# Editing an antibody Fv against the helical surface of a UPF0342 protein

The surface this antibody Fv covers on the UPF0342 protein HMPREF9703_00954 is built mostly of helices. The light chain (LC) lies over a patch of phenylalanine and isoleucine side chains bordered by glutamines, while the heavy chain (HC) follows a helical stretch rich in glutamate and glutamine.

Target sequence: MSVNIYDAANQLERDLRKTDQYKKLEEAFETLQKDDEAKALFDQFRLTQQTLQQKQMTGQEIGEDEAKQAQELSQKVGNNDVLSELIQAEQELGQMIEEINQIALKPIQELYQANQPKQPDLSVVPDEAENSEDN

Starting Fv: VH: EVQLVQSGAEVKKPGESLKISCKGSGYINTYDQIGWVRQMPGKGLEWMGIIFLEHGKTRYSPSFQGQVTISADKSITTAYLQWSSLKASDTAMYYCARNPVSKRGVLSYWGQGTLVTVSS VL: DIVMTQTPLSSPVTLGQPASISCRSSQSLWGPLGLSDLSWLQQRPGQPPRLLIYKALFRASGVPDRFSGSGAGTDFTLKISRVEAEDVGVYYCMQSYESPWTFGGGTKVEIK

Modelled complex:
């Protein structure tokens, strides 16, 4: 009988909602929604970062004034207490998610490592027995 | 305040083993990671790998996989970098650095470095 | 592996004048909340590296405000608005978007 892996996945989802990391992030977003100034600053920051990313993807130039304004905006975000808490909470949750992902991937990585085909070494052959036919 | 204190300079011959240490003082979260960085004489920085203190699992740069062993003793908040057989090319400065859980992917605190010299 | 390319390799600067260091990654470092997984480090002569800027944008604790980071995705800049004698050293960018984490080749800032 095989395991129904989705029972474990659903339990993980329920348990994630109960973690301090998730609750901290949830509370940080709730605080943001109640602070009109912080919310406006965050919205402006996100749009600016999206614009810069889009220009980068399409090869468009970013003007000096545009870059300076983006830099000033990011400093305001970093100095805003509500947004700083949001960023920290996201980073803590992100660290936990990365560790969970590594745990889940480990058995798959082990299988591929054990079954990886040999690659020819065109510059260095193994010991003299391995050199016999190269070049 | 967190400080990382590394073991002292080492002068070794090729083929010898070596284990150097990086001890944290002050508050260190067990979910923090400790990384090792090599700087060859006159060269830049190279990330060697990292260890998660909570469960002791490691992640190595492919360039260092199988060349060194990273380990830790979380009860004394100490990470180790170990060679089973040193080469002259291992001559370098070795730094440890702490990646706090609150700043994912950021090497926020650095040890003073351990100079390892390997010569005949 | 993500390649990090820094320019210039050397930046001789007159005291009190600005310096600007560029870092380019071979792929996007874009992360959650519109932040990029890029750090800037300073290494003064004979000293260990020191964190200056994290997530491309934010000064680490104790870093003077003459240091600023900018950029997103693949193109990043570290600026020193007025170079002081204590700013002499080598500056590195580092990506932590994916393993292995990689550094730029470094930019030496020196007083001319």
């Amino acid at each position: 009988m095989s395991v129904n892996i989705y029972d474990a996945a659903n339990q993980l989802e329920r348990d994630l909602r109960k973690t301090d990391q998730y609750k901290k992030l949830e509370e940080a977003f709730e605080t943001l929604q109640k602070d009109d100034e912080a919310k406006a600053l965050f919205d402006q920051f996100r749009l600016t970062q999206q614009t810069l990313q889009q220009k980068q993807m399409t090869g468009q130039e970013i003007g000096e004034d545009e870059a300076k304004q983006a830099q000033e905006l990011s400093q305001k975000v970093g100095n805003n207490d509500v947004l700083s808490e949001l960023i920290q909470a996201e980073q803590e949750l992100g660290q936990m998610i990365e560790e969970i992902n590594q745990i889940a991937l480990k058995p798959i990585q082990e299988l591929y490592q054990a079954n990886q085909p040999k690659q020819p070494d065109l510059s260095v052959v193994p010991d003299e027995a391995e050199n016999s036919e190269d070049n | 305040e967190v400080q990382l204190v590394q073991s002292g300079a080492e002068v070794k011959k090729p083929g010898e083993s070596l284990k150097i240490s990086c001890k944290g003082s002050g508050y260190i979260n067990t979910y923090d990671q400790i990384g090792w960085v090599r700087q060859m004489p006159g060269k830049g920085l190279e990330w060697m790998g990292i260890i998660f203190l909570e469960h002791g699992k490691t992640r190595y740069s492919p360039s260092f996989q199988g060349q060194v062993t990273i380990s830790a003793d979380k009860s004394i908040t100490t990470a180790y970098l170990q060679w089973s057989s040193l080469k002259a090319s291992d001559t370098a400065m070795y730094y440890c650095a702490r990646n706090p859980v609150s700043k994912r992917g950021v090497l926020s605190y650095w040890g003073q470095g351990t100079l390892v010299t390997v010569s005949s | 592996d993500i390649v990090m390319t820094q320019t210039p390799l050397s930046s001789p600067v007159t005291l009190g004048q600005p310096a600007s260091i560029s870092c380019r990654s071979s792929q996007s470092l874009w992360g959650p909340l519109g932040l990029s997984d890029l750090s800037w480090l300073q290494q003064r002569p004979g000293q260990p590296p020191r964190l200056l800027i994290y997530k491309a944008l934010f000064r680490a604790s104790g870093v003077p405000d003459r240091f600023s980071g900018s950029g997103a995705g693949t193109d990043f800049t570290l600026k020193i608005s007025r170079v002081e004698a204590e700013d002499v050293g080598v500056y590195y960018c580092m990506q932590s978007y994916e393993s292995p984490w990689t550094f730029g080749g470094g930019t030496k800032v020196e007083i001319k």

All structures and binding effects here come from computation, and experiments would be needed to confirm them. Numbering runs sequentially along each chain, without an antibody numbering scheme. Binder residues carry the prefix HC or LC. Each step makes one edit to the parent sequence, meaning the best design so far, and is compared with it.

## Step 1: LC F58D

LC F58, in CDR-L2, rests its ring against target V77, G78 and I87. The edit replaces it with aspartate.

The variant underperforms by a wide margin in silico and is dropped. It yields no reliable model of the complex, so there are no new contacts to inspect. A short, charged side chain is probably a poor partner for this nonpolar patch, where it would shed water with little in return.

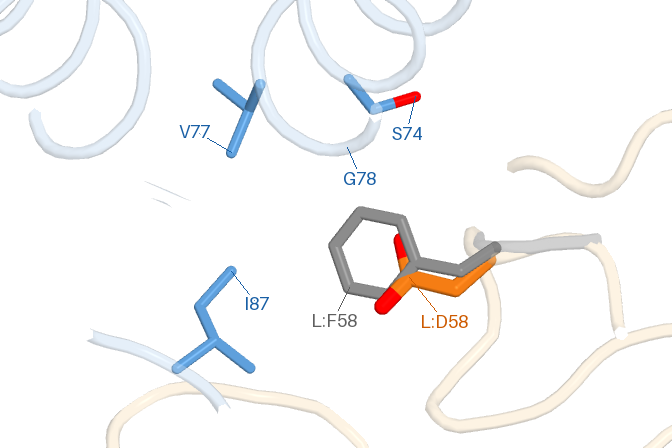
LC F58D, with the variant laid onto the parent's pose, showing the old side chain in gray, the new one in orange and target S74, V77, G78 and I87 in blue. Each close-up shows one of several predicted models, with close polar atoms joined by dashes; only those that persist from model to model count as bonds in the text.

## Step 2: LC F58W

The same phenylalanine, lying on target V77, G78 and I87, now becomes tryptophan.

The predicted effect is positive, and LC F58W enters the parent sequence. The tryptophan covers target G78 and I87 and forms a hydrogen bond to the backbone of target S74, while LC K55 loses its packing against target Q91. The likely advantage is that an indole preserves the aromatic surface and also offers an NH to a backbone carbonyl.

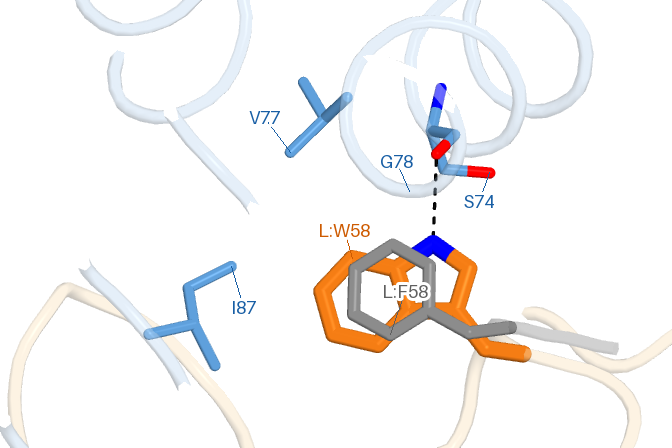
LC F58W beside target S74, V77, G78 and I87.

## Step 3: LC L33Y

In CDR-L1, LC L33 sits among target F42, L86, I87 and E90. This step exchanges the leucine for tyrosine.

The variant is expected to be a much weaker binder, so leucine stays. The complex cannot be modelled with confidence, which leaves the cause open. The longer, more rigid side chain may be hard to accommodate in the way this particular parent sits on the target.

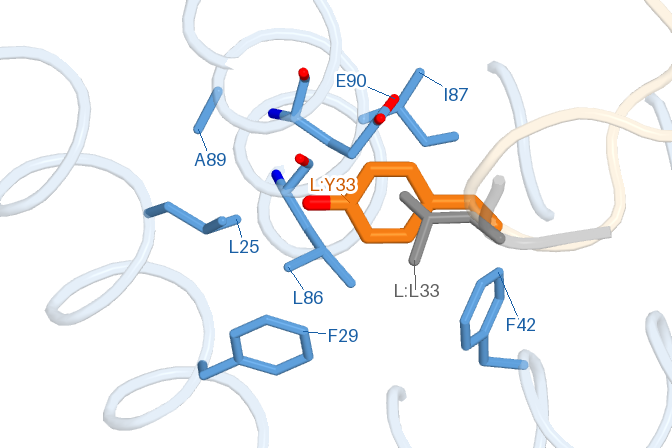
LC L33Y, with the variant superimposed on the parent's pose, among target residues including F29, F42, L86, I87 and E90.

## Step 4: HC K57V

HC K57, in CDR-H2, holds its positive charge near that of target K106. The edit puts valine in its place.

This design outperforms the parent sequence in silico, and HC K57V is carried forward. The valine settles against target Q102 and I103. Elsewhere, HC F52 gains contact with target E98, HC H55 meets target E99, and HC Q65 forms a hydrogen bond to target Q113. Relief of charge repulsion and the added nonpolar packing probably both contribute, though this edit cannot separate them.

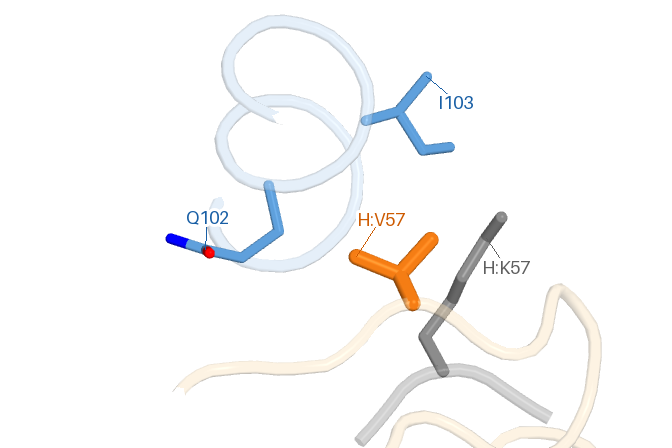
HC K57V with target Q102 and I103.

## Step 5: HC R104S

HC R104, in CDR-H3, forms salt bridges with target E90 and E98, makes a backbone hydrogen bond to Q91, and lies along Q91, G94, Q95 and E98. Here it is changed to serine.

The predicted effect is strongly negative, and arginine is retained. Serine touches target Q91 and hydrogen bonds to Q95, but the salt bridges disappear, as do the hydrogen bonds from HC Q65 to target Q113 and from LC K55 to target Q91. This acidic stretch of helix seems to call for a reach and a positive charge that serine lacks.

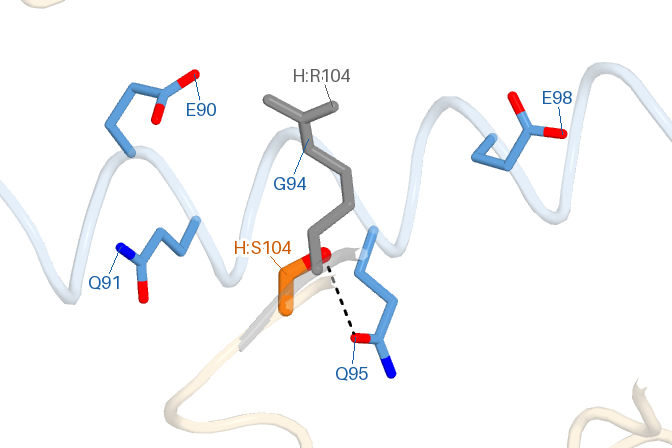
HC R104S alongside target E90, Q91, G94, Q95 and E98.

## Step 6: HC G105D

The next residue in CDR-H3, HC G105, only grazes target Q95. The edit introduces aspartate.

Predicted binding is essentially unchanged, and the parent sequence keeps glycine. The aspartate just brushes target Q91. Nearby contacts shuffle: HC R104, for example, trades its hold on target Q91 for a hydrogen bond to the backbone of target G78. The new side chain probably engages too little to matter, with the surrounding gains and losses roughly cancelling.

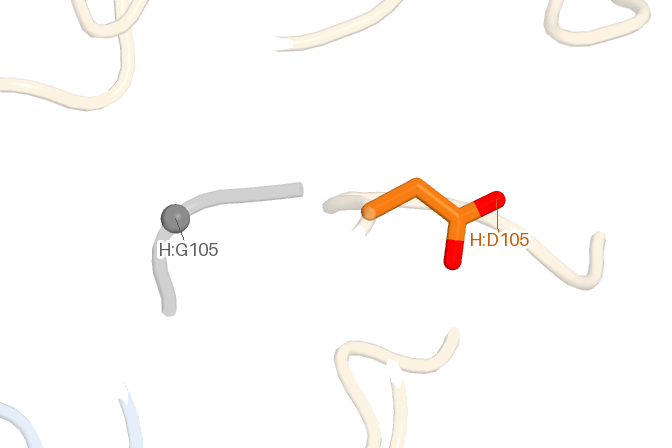
HC G105D, with the parent laid onto the variant's pose and no target residue near enough to draw.

## Step 7: HC F52G

HC F52, in CDR-H2, leans on target E98 and E99. Changing it to glycine removes the side chain altogether.

The result is expected to be a stronger binder and becomes the parent sequence. Glycine hardly reaches target E99, but HC Q33 now hydrogen bonds to that glutamate and HC V57 packs against it. Some contacts go, including HC H55 with target E99 and HC V101 with target Q95. One reading is that the ring is a mediocre partner for carboxylates, and its removal lets a polar neighbor approach. Added loop flexibility could also play a part.

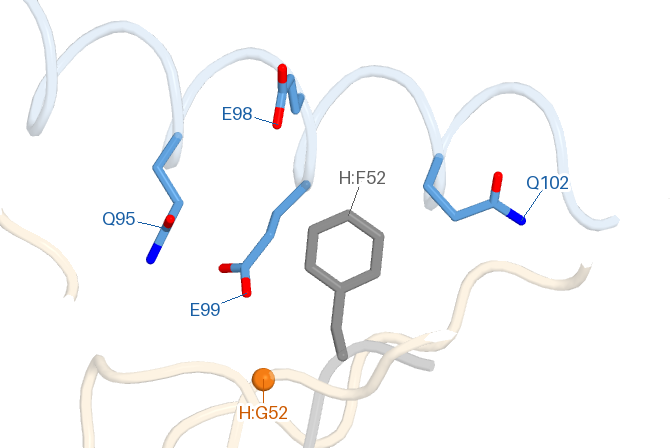
HC F52G facing target Q95, E98, E99 and Q102.

## Step 8: HC Y31T

HC Y31, in CDR-H1, uses its backbone to hydrogen bond to target Q95. Threonine is substituted for it.

The two designs perform alike in silico, so the edit is not kept. The backbone hydrogen bond persists, and HC V101 regains contact with target Q95. An interaction made through the main chain presumably depends little on which of these side chains is attached.

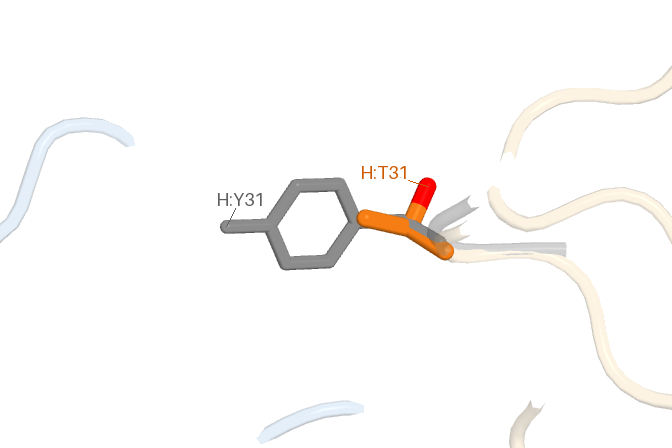
HC Y31T, with no target residue close enough to be shown.

## Step 9: HC R59Q

In CDR-H2, HC R59 forms a salt bridge with target E98 and rests on Q102. The edit turns it into glutamine.

The predicted effect is neutral, and arginine remains. Glutamine lies against target E98 and Q102 without the salt bridge, and HC V57 loses touch with Q102. This charge pair appears dispensable, perhaps because a long polar side chain covers much the same surface.

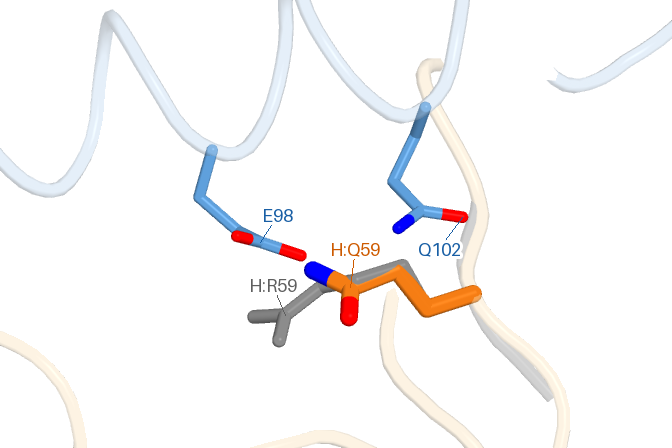
HC R59Q next to target E98 and Q102.

## Step 10: HC S102T

HC S102, in CDR-H3, makes only glancing contact with target Q88, Q91 and E92. Threonine adds a methyl group to it.

The variant is expected to bind about as well as the parent sequence, which stands. Threonine fits more closely against target Q88 and E92, but a little extra contact with flexible polar side chains is probably worth little.

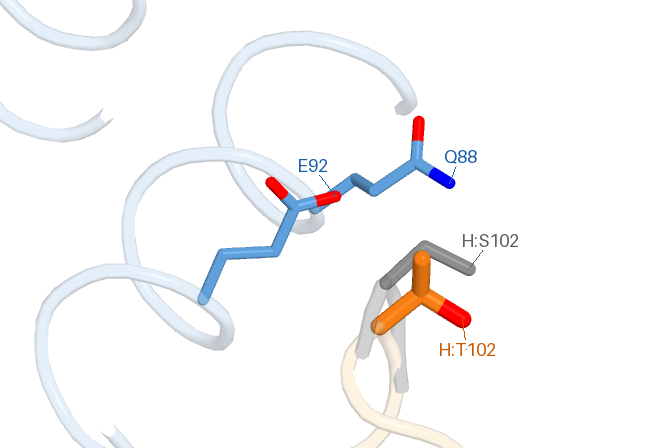
HC S102T near target Q88 and E92.

## Step 11: LC L33Y

LC L33 still sits among target F42, L86, I87 and E90. Tyrosine is tried here in a parent sequence that has since acquired HC K57V and HC F52G.

The variant draws level with its parent in silico, and leucine is kept. Tyrosine preserves the leucine's contacts and extends to target F29. The site can therefore hold the ring in this model, and the large loss in step 3 seems to depend on the background. The contacts do not show how the HC edits would bring about this tolerance.

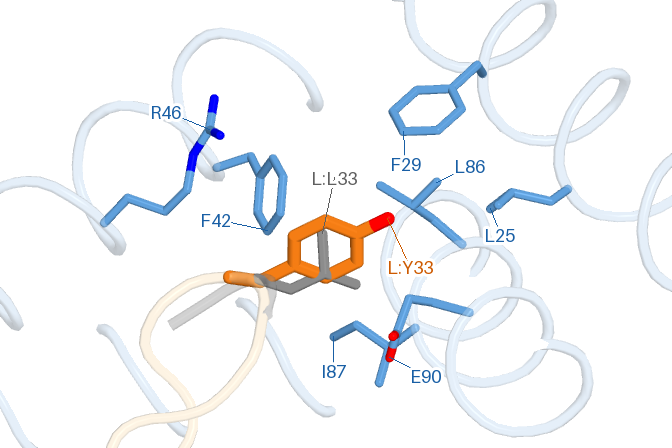
LC L33Y surrounded by target residues including F29, F42, L86, I87 and E90.

## Step 12: HC S102L

HC S102, at the fringe of target Q88, Q91 and E92, is now replaced with leucine.

No appreciable change in binding is predicted, and serine stays. Leucine meets target Q88 and E92 much as threonine does. These polar neighbors likely offer a larger hydrophobic group little to bury itself against.

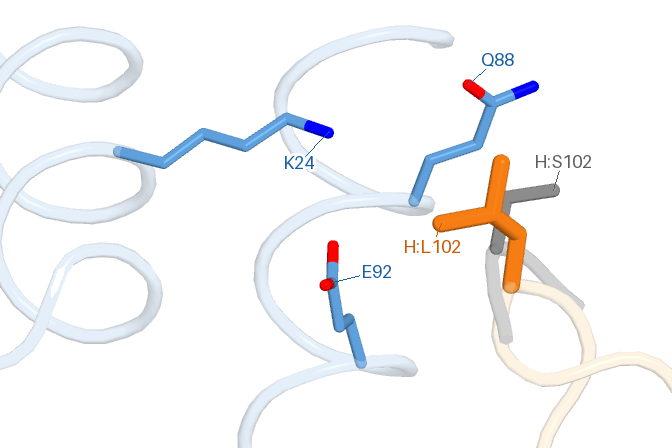
HC S102L with target K24, Q88 and E92.

## Step 13: HC V57K

HC V57 now nestles against target E99, Q102 and I103. The edit restores the starting lysine.

The variant heavily underperforms in silico, so valine is retained. Lysine keeps only a faint contact with target I103, and the hydrogen bond from LC K55 to target Q91 gives way to simple packing. In line with step 4, the likely costs are the loss of valine's close fit and the return of a positive charge to the neighborhood of target K106.

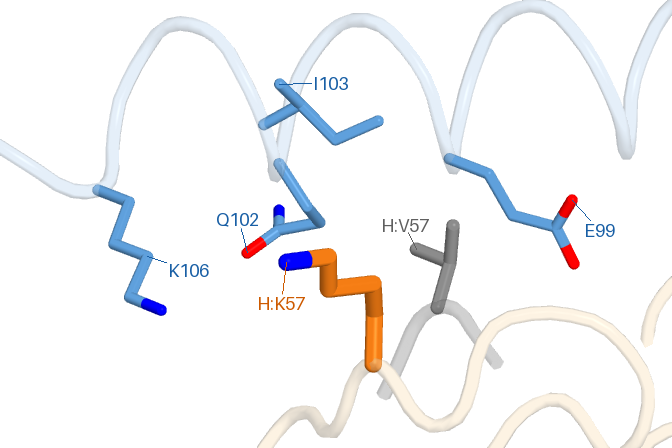
HC V57K opposite target E99, Q102, I103 and K106.

## Step 14: LC W30M

LC W30, in CDR-L1, spreads across target Q49, Q50 and Q53. This step swaps it for methionine.

A stronger binder is expected, and LC W30M joins the parent sequence. Methionine stays against target Q49 and Q53 but leaves Q50, and LC P32 loses contact with target E90. The contacts alone do not explain the gain. Possibly a slim, flexible side chain fits between the glutamines with less strain than an indole.

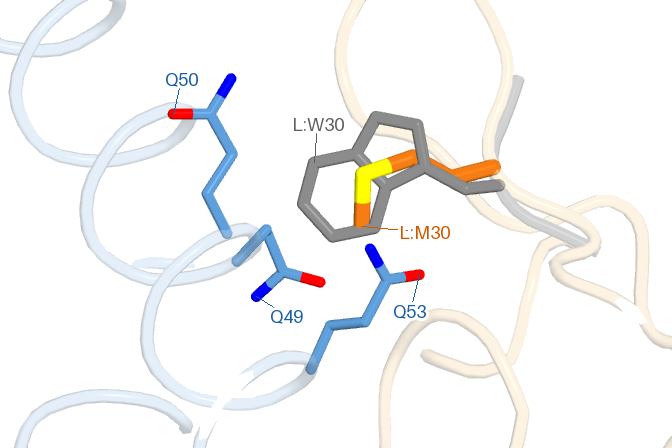
LC W30M against target Q49, Q50 and Q53.

## Step 15: HC R104K

In the current parent sequence, HC R104 runs along target Q91, G94, Q95 and E98, with a salt bridge to E98 and a backbone hydrogen bond to Q91. It is changed to lysine.

The predicted effect is negligible, and arginine stays. Lysine reproduces all of these interactions, although the framework contact between HC K87 and target D121 is lost. Set beside the serine result, this suggests that the position needs a long, positively charged side chain, and that either basic residue will serve.

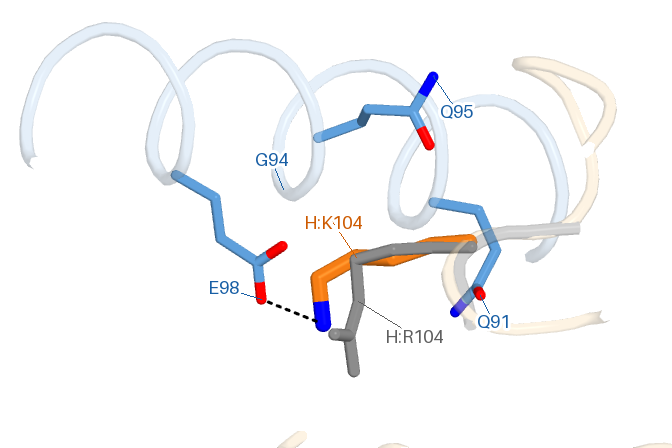
HC R104K along target Q91, G94, Q95 and E98.

## Step 16: HC Q33H

HC Q33, in CDR-H1, touches target Q95 and hydrogen bonds to E99. The edit makes it histidine.

In silico, the variant roughly matches the parent sequence and is not adopted. Histidine contacts both target residues and maintains the hydrogen bond to E99, while HC Y31 loses its backbone hydrogen bond to target Q95. Either side chain seems able to act as the donor for this glutamate.

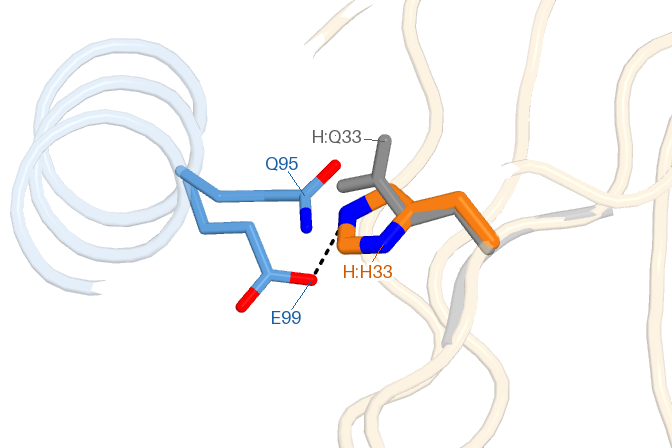
HC Q33H beside target Q95 and E99.

## Step 17: HC S102R

HC S102 rests on target Q88 in this parent sequence. Arginine takes its place.

Expected binding is about the same, and serine is kept. Arginine forms salt bridges with target E85 and E92 and lies against Q88 and E92, while HC K87 parts from target D121. The new charge pairs may only just repay the cost of desolvating and ordering a long side chain.

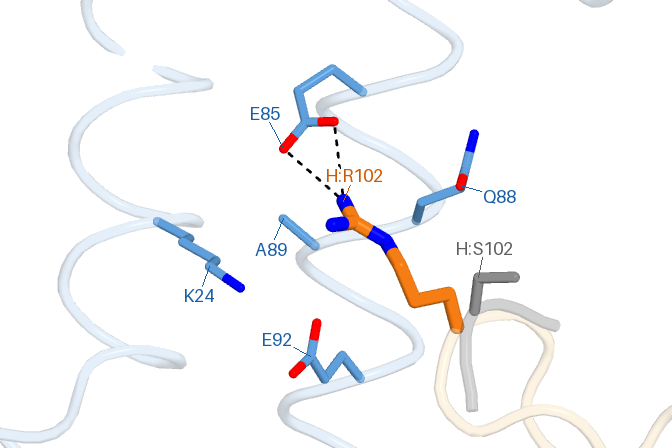
HC S102R among target K24, E85, Q88, A89 and E92.

## The resulting design and what the target favors

The best design is the one from step 14, carrying HC F52G, HC K57V, LC W30M and LC F58W. It far outperforms the starting Fv in silico, and its interface is predicted with confidence.

Its sequence: VH: EVQLVQSGAEVKKPGESLKISCKGSGYINTYDQIGWVRQMPGKGLEWMGIIGLEHGVTRYSPSFQGQVTISADKSITTAYLQWSSLKASDTAMYYCARNPVSKRGVLSYWGQGTLVTVSS VL: DIVMTQTPLSSPVTLGQPASISCRSSQSLMGPLGLSDLSWLQQRPGQPPRLLIYKALWRASGVPDRFSGSGAGTDFTLKISRVEAEDVGVYYCMQSYESPWTFGGGTKVEIK

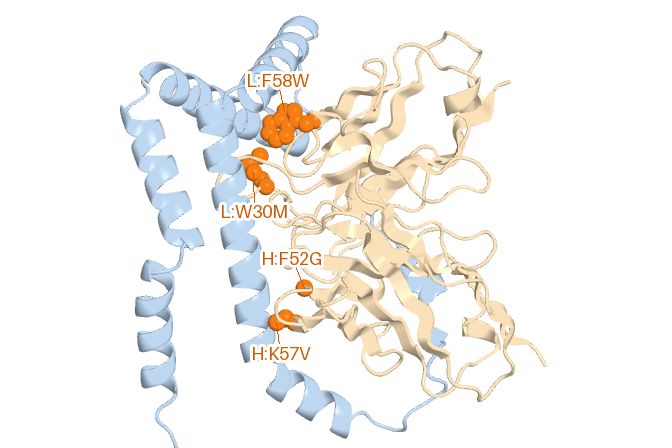
The whole final complex, with the target in pale blue, the binder in pale orange and the side chains that differ from the start as orange spheres.

On the LC side, the predictions favor nonpolar coverage of target F42, F45, L86 and I87, supplied by LC L33, LC L35 and LC L57, though only the first of these is varied. LC position 58 does best with tryptophan, which covers target V77 and G78 and hydrogen bonds to the backbone of S74. At LC position 30, methionine is preferred to tryptophan against the target's glutamines.

On the HC side, they favor a long cation at position 104 to reach target E98 and a compact nonpolar residue at position 57 against target I103. Glycine is preferred to phenylalanine at HC position 52, with a donor at HC position 33 meeting target E99. HC positions 31, 59, 102 and 105 are indifferent to the substitutions tried, even when a salt bridge is gained or lost.

The predictions argue against aspartate on the nonpolar patch at LC position 58, lysine at HC position 57 near target K106, and a short neutral residue at HC position 104. Tyrosine at LC position 33 is neutral in one background and very costly in another, so leucine is the safer choice there.